Mutating a nanobody against S23 ribosomal protein

The target is the S23 ribosomal protein from Candidatus Uhrbacteria.

Target sequence: MTQLSNASFSAPPQDSELSILLDIKDSYLLWHSFLIHLPRLSRYTLGAKIDNLFTEILELALTAKFTRREEKKIFLETLSRKLDQLKFFITLLWEVKGIDAGKHGQISEKLGTIGRRLGGWIQNISKQLQ

Starting nanobody, numbered sequentially along the chain: QVQLQESGGGLVQAGGSLRLSCAASGRTFSILSMGWFRQAPGTEREFVAAIRWLSEYTYYADSVKGRFTISIDKAKNTVYLQMNSLKPEDTAVYYCAAPPDDDWSEPSLYWGQGTQVTVSS

Computed backbone of the complex, before any changes:
């Protein structure tokens, strides 16, 4: 456990909605650094599909952040499904040799963390609605 | 594995300034956030500041806001903590840290060895 104490928590202080949005943004920036070096065969096909999924996920996260609490869940569940699709296509890109194992591991770990935090956000909203 | 090495600590008078550095080495491509914690004698280690590597978004403990500035040099894999308007309460061992999966809640972080900062009145 990386926690130091109850009073200070090891994690930087921030609200959970901003944290998830920044995680998604950081993941896109990492992805973009891979995209510019993809082989031409993948860049404008699978690469473009992955890029579109990322920007859709960013749009959904922004929409959910600024939407009323009772309406957020629909957007977050859609985000969750698109995140699953994104993970699948990232792995497919690795399988067709578009990115190496190191790059695949890096982005997959970030997407995994986003998934866990998103699940917590959805669960928290569900508890507050009955 | 990632190794973190702090430097720049020392003795300084109240109101003075000091700049800490933390250089990361090893498999640094996995480091996407870095930060500083501190521990004074007889107290628990507390968060000071952190920065996200790609977006450069920064976080500060309330006790240091406006006085401390965290920054990075991506080319050198180095994070800095500029400490201004230092107070005797800032006296502590300062530790550099990084989360292995970019998740500060993970059970273990990479930690440096610490560097002593002593602020005299």
């Amino acid at each position: 456990m990386t926690q130091l104490s109850n009073a200070s928590f090891s994690a930087p202080p921030q609200d959970s909605e901003l944290s998830i949005l920044l995680d998604i943004k950081d993941s896109y920036l990492l992805w973009h650094s891979f995209l510019i070096h993809l082989p031409r065969l993948s860049r404008y096909t699978l690469g473009a599909k992955i890029d579109n999924l990322f920007t859709e996920i960013l749009e959904l996260a922004l929409t959910a952040k600024f939407t009323r609490r009772e309406e957020k869940k629909i957007f977050l569940e859609t985000l969750s499904r698109k995140l699953d699709q994104l993970k699948f296509f990232i792995t497919l890109l690795w399988e067709v040799k578009g990115i190496d194992a190191g790059k695949h591991g890096q982005i997959s770990e970030k997407l995994g963390t986003i998934g866990r935090r998103l699940g917590g956000w959805i669960q928290n909203i569900s508890k507050q609605l009955q | 594995q990632v190794q973190l090495q702090e430097s720049g600590g020392g003795l300084v008078q109240a109101g003075g300034s000091l700049r800490l550095s933390c250089a990361a080495s090893g498999r640094t491509f996995s480091i996407l956030s870095m930060g500083w914690f501190r521990q004074a004698p007889g107290t628990e280690r507390e968060f000071v500041a952190a920065i996200r590597w790609l977006s450069e978004y920064t976080y500060y403990a309330d006790s240091v806001k406006g006085r401390f500035t965290i920054s990075i040099d991506k080319a050198k894999n180095t994070v800095y903590l500029q400490m201004n308007s230092l107070k005797p309460e800032d006296t502590a061992v300062y530790y550099c840290a990084a989360p292995p999966d970019d998740d500060w809640s993970e059970p273990s972080l990479y930690w440096g060895q610490g560097t002593q900062v002593t602020v005299s009145s």

All structures and binding effects here are computed, not measured.

Problem. Does E106P reduce the binder's predicted hold on the target?

Solution. Yes, greatly. Glu106 in the binder's CDR3 loop has no steady target contact, yet the mutant cannot be placed reliably. Proline may distort the loop by restricting its backbone. The starting design stays.

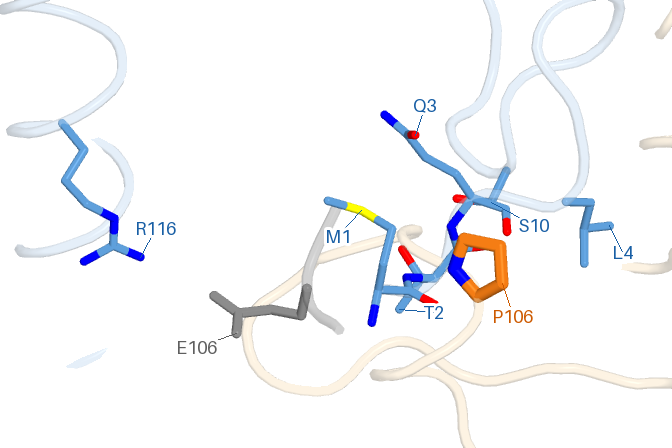
E106P overlaid on the earlier pose, with the old side chain gray, the new one orange and target residues, including Ser10 and Arg116, blue. Here and below, any dashes link polar atoms that lie close in one sampled model; the description keeps to bonds found in a majority of the models.

Problem. Could you say whether D101N is favourable for predicted binding?

Solution. Yes, it is favourable. Binder Asp101 in CDR3 lies near target Glu109, another negative charge. Neutral asparagine rests against that glutamate, probably relieving repulsion. This becomes the best design so far.

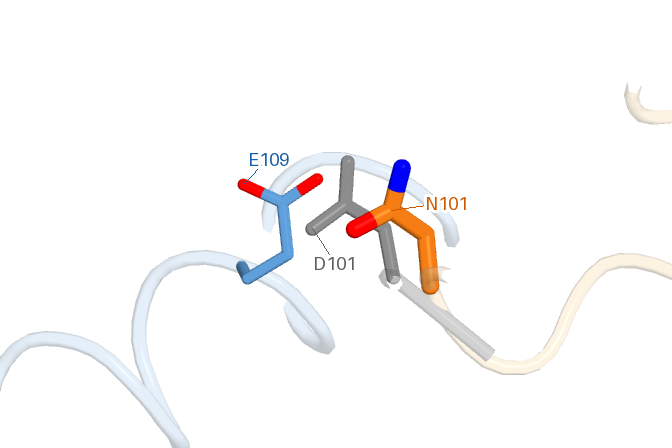
D101N with target Glu109.

Problem. Does F29S render the binder less effective in the model?

Solution. No, it is about equally effective. This CDR1 position hydrogen-bonds to target Gln106 through its backbone, which serine also does. The mutation is not kept.

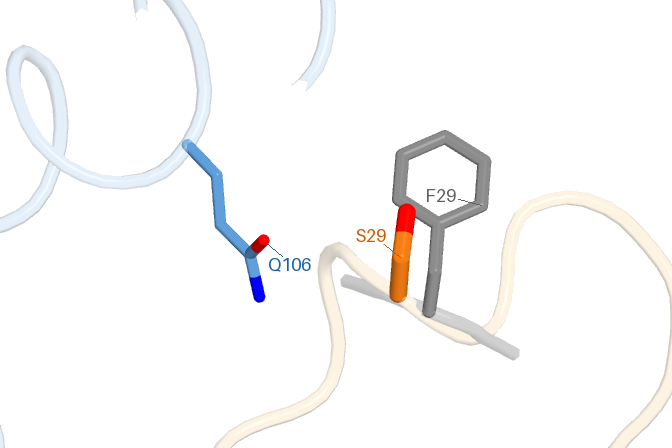
F29S with target Gln106.

Problem. Are P100L and D102F together expected to increase affinity?

Solution. Yes, an increase is expected. In CDR3, Asp102 forms a salt bridge with target Lys110 but sits near the target's acidic Asp23 and Asp26. In a shifted pose, Phe102 lies against all of these and Ile114, and its backbone hydrogen-bonds to target Arg117. Binder Ser30 also gains contacts with target Gln106 and Lys110.

Trading repulsion for packing plausibly helps, but P100L may contribute too, although neither residue at that position steadily touches the target. This mutant becomes the best design so far.

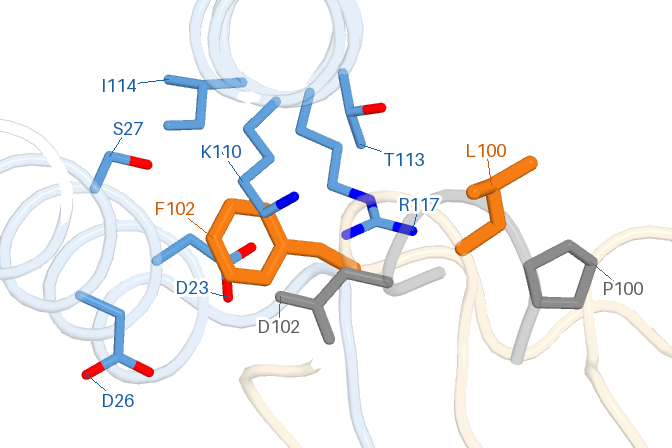
D102F and P100L with target Asp23, Asp26, Lys110, Ile114 and Arg117.

Problem. Tell me if F29S compromises predicted binding in this new background.

Solution. No, binding is essentially intact in the model. Binder Phe29 now leans on target Gln106, which serine only grazes, suggesting that the ring adds little. The mutation is again left out.

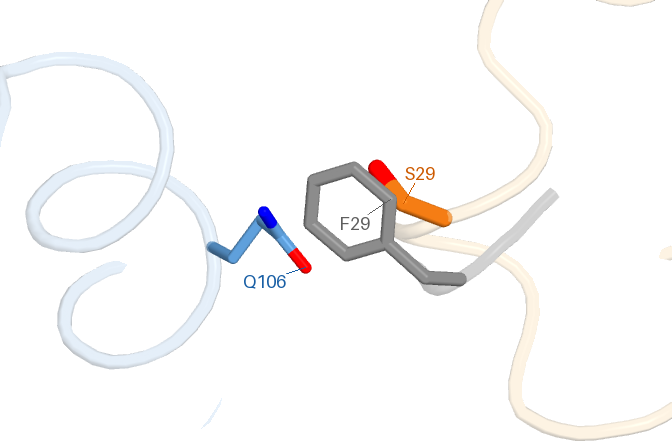
F29S beside target Gln106.

Problem. Choose one label for the predicted effect of Y57K, F102Y and D103Y together: beneficial, detrimental or neutral.

Solution. Strongly detrimental. Beforehand, Tyr57 in CDR2 covers target Leu18 and Leu22, binder Phe102 sits between target helices, and binder Asp103 brushes target Gln14 and Arg117. The mutant has no dependable pose and is dropped. Lysine may suit the leucine patch poorly, but no single mutation can be blamed.

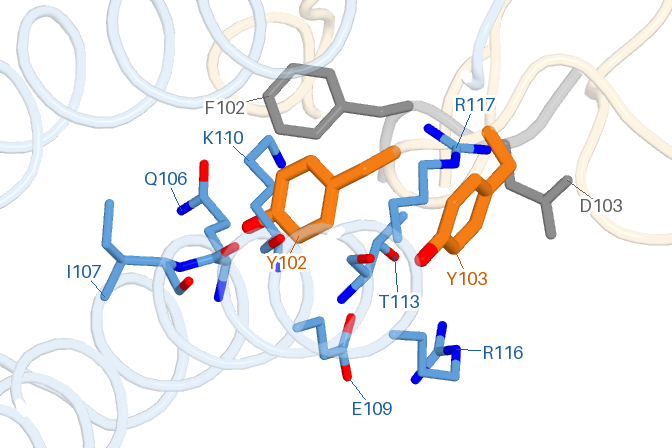
F102Y and D103Y overlaid on the earlier pose, with target Lys110, Thr113 and Arg117.

Problem. Do L54N, Y57L and Y59F reduce the modelled hold on the target?

Solution. Yes, sharply. In CDR2, Leu54 meets target Leu29, Tyr57 meets target Leu18 and Leu22, and Tyr59 meets target Pro12 and Pro13. No trustworthy arrangement emerges after mutation, perhaps because the fit to these nonpolar surfaces suffers. None is kept.

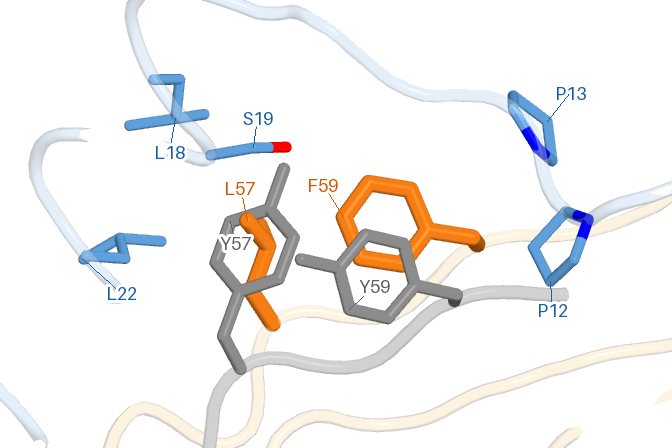
Y59F and Y57L with target Pro12, Pro13, Leu18 and Leu22.

Problem. Do F29S and P99I render the binder less effective?

Solution. Yes, it is predicted to be far less effective. The pose becomes uncertain, and the pair is discarded. Since F29S alone is neutral, suspicion falls on P99I in CDR3. Pro99 has no lasting target contact but may shape the loop.

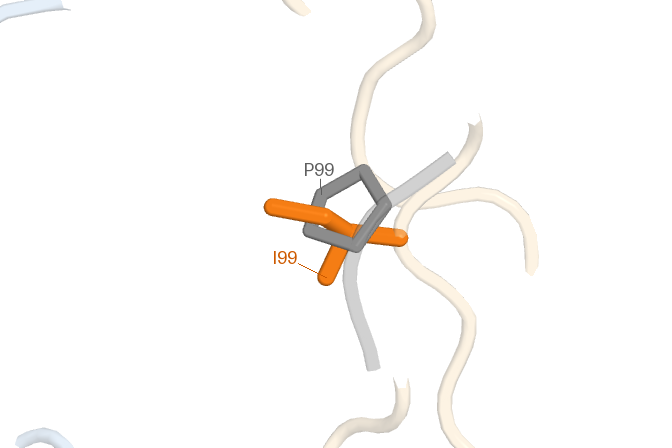
P99I overlaid on the earlier pose.

Problem. Is L32F expected to increase affinity?

Solution. No, a decrease is expected. Leu32 in CDR1 touches target Asp26 and Lys110, whereas phenylalanine touches Leu30 and Lys110. Binder Ser30 loses its contacts, and binder Trp104 loses a backbone hydrogen bond to target Gln14. The larger ring may disturb the surrounding fit, and Leu32 stays.

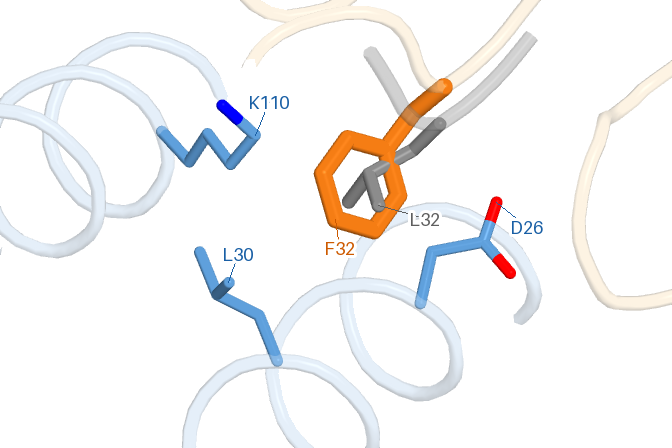
L32F with target Asp26, Leu30 and Lys110.

Problem. Tell me if R27Y, L32I and F102R together compromise binding.

Solution. Yes, predicted binding is severely compromised. CDR1 position 27 has no steady contact either way, and Ile32 only skims target Asp26 and Lys110. The pose shifts, with binder Arg102 pairing with target Glu109 but lying near the like-charged Lys110. Losing much of the phenylalanine's packing is a plausible cause, though not isolated. The mutant is dropped.

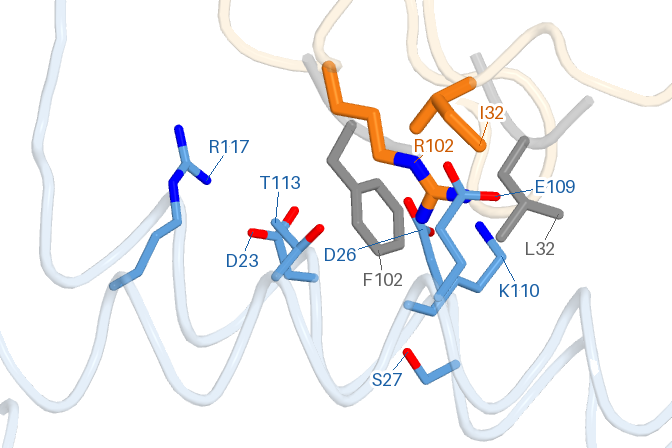
F102R and L32I with target Asp26, Glu109 and Lys110.

Problem. Is R27M with S105Y predicted to be beneficial, detrimental or neutral?

Solution. Strongly detrimental. Binder position 27 still has no steady partner. Ser105 in CDR3 lightly touches target Phe9 and Gln14, tyrosine makes no stable contact, and binder Trp104 loses its backbone bond to Gln14. These small changes do not readily explain so large a drop. Neither mutation is kept.

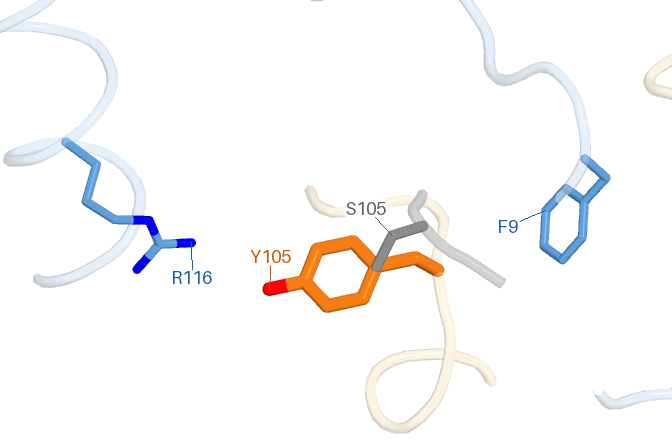
S105Y with target Phe9 and Arg116.

Problem. Do S30K, Y59L and F102S reduce the binder's predicted hold?

Solution. Yes, it is reduced. In a shifted pose, binder Lys30 lacks serine's contacts with target Gln106 and Lys110, and position 59 slides from target Pro12 and Pro13 to Pro13 and Gln14. Binder Ser102 scarcely reaches target Asp23 and Lys110, so it may be too small to replace the ring. The set is discarded.

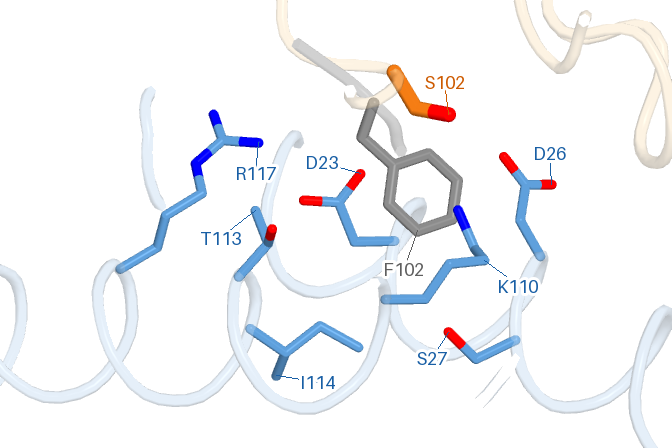
F102S with target Asp23, Asp26, Lys110 and Ile114.

Problem. Does N101D render the binder less effective in the model?

Solution. Yes, less effective. Binder Asn101 now hydrogen-bonds to target Glu109 and Lys110. Aspartate keeps the backbone bond to target Thr113 and gains a salt bridge with Lys110, but again puts negative charge beside Glu109. A neutral amide seems to suit these oppositely charged neighbours better, and Asn101 stays.

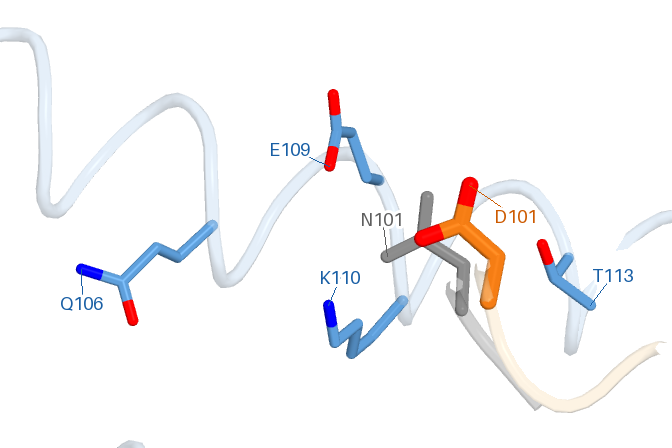
N101D with target Glu109, Lys110 and Thr113.

Problem. Are F29S, N101D and F102D together expected to increase affinity?

Solution. No, a large decrease is expected. The binder shifts: Ser29 lets go of target Gln106, Asp101 only grazes target Thr113 and Arg116, and Asp102 trades the ring's packing for a place near target Asp23. The added acids probably meet repulsion, and the mutant is dropped.

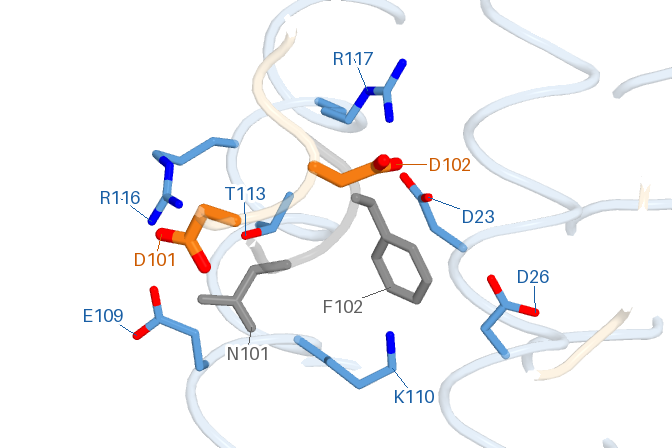
F102D and N101D with target Asp23, Glu109, Thr113 and Arg116.

Problem. Tell me if N101H with F102D compromises binding.

Solution. Yes, predicted binding is compromised. In an altered pose, binder His101 keeps a hydrogen bond to target Glu109 but loses those to Lys110 and Thr113. Binder Asp102 forms a salt bridge with Lys110 yet sits near target Asp23. That bridge apparently cannot repay the lost packing and bonds, and neither mutation is kept.

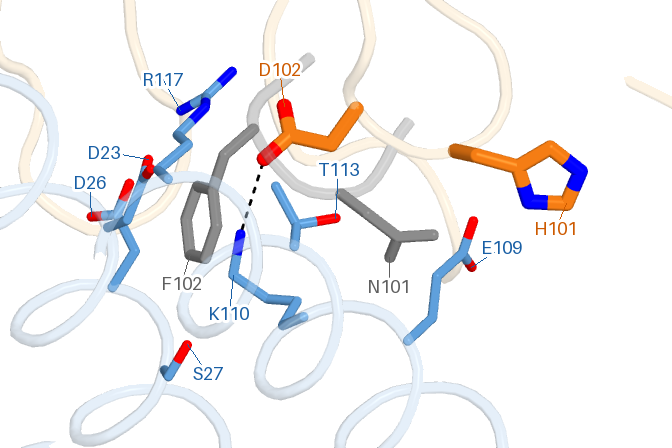
F102D and N101H with target Asp23, Glu109 and Lys110.

Problem. Choose one label for the predicted effect of F29S, L32S and D103E together: beneficial, detrimental or neutral.

Solution. Beneficial. Where binder Asp103 only brushes target Gln14 and Arg117, the longer Glu103 lies against Thr113 and forms a salt bridge with Arg116. Binder Ser29 still meets target Gln106, while Ser32 loses target Lys110 and hardly reaches Asp26. Binder Leu54 and Ser55 gain contacts with Asp26 as Ser30 loses its own contacts. The salt bridge is a plausible reason for the gain, but D103E is not tested alone. All three mutations are kept.

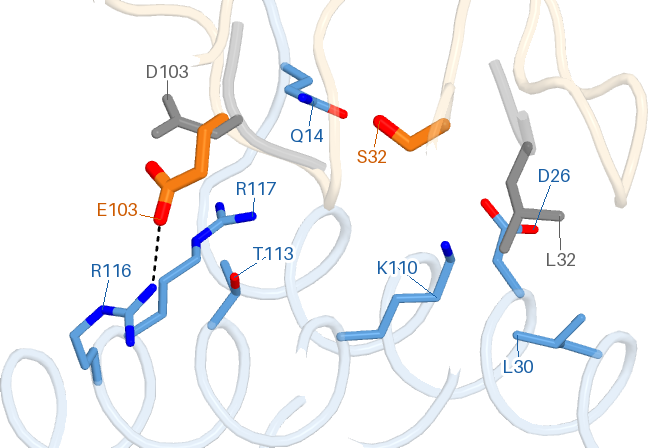
D103E and L32S with target Asp26, Thr113 and Arg116.

This last mutant is the best overall and is predicted to bind far better than the start, with a confidently modelled interface. It carries F29S, L32S, P100L, D101N, D102F and D103E.

Final sequence: QVQLQESGGGLVQAGGSLRLSCAASGRTSSISSMGWFRQAPGTEREFVAAIRWLSEYTYYADSVKGRFTISIDKAKNTVYLQMNSLKPEDTAVYYCAAPLNFEWSEPSLYWGQGTQVTVSS

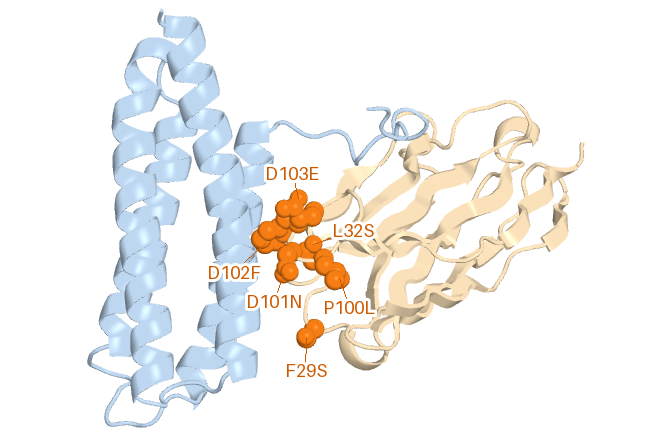
The final complex, with the target pale blue, the binder pale orange and side chains that differ from the start as orange spheres.

The predictions favour a CDR3 matched to the target's mixed charges. That means a neutral amide at 101 beside target Glu109 and Lys110, phenylalanine at 102 between the helices, and an acid at 103 long enough to reach target Arg116. Of these, only Asn101 is supported by single mutations.

In CDR2, the favoured design keeps Arg52 paired with target Asp23 and Asp26, Ser55 hydrogen-bonded to Asp26, and Leu54 and Tyr57 against the target's leucines. The binder's aromatic Phe47, Trp104 and Trp111 cover the target loop from Phe9 to Pro13, while binder position 29 accepts phenylalanine or serine.

The predictions disfavour aspartate at binder position 101, phenylalanine at 32 and proline at 106. With less certainty, because the mutations come in groups, they also argue against replacing Pro99 or Phe102, putting tyrosine at 105, or reworking the nonpolar face of CDR2.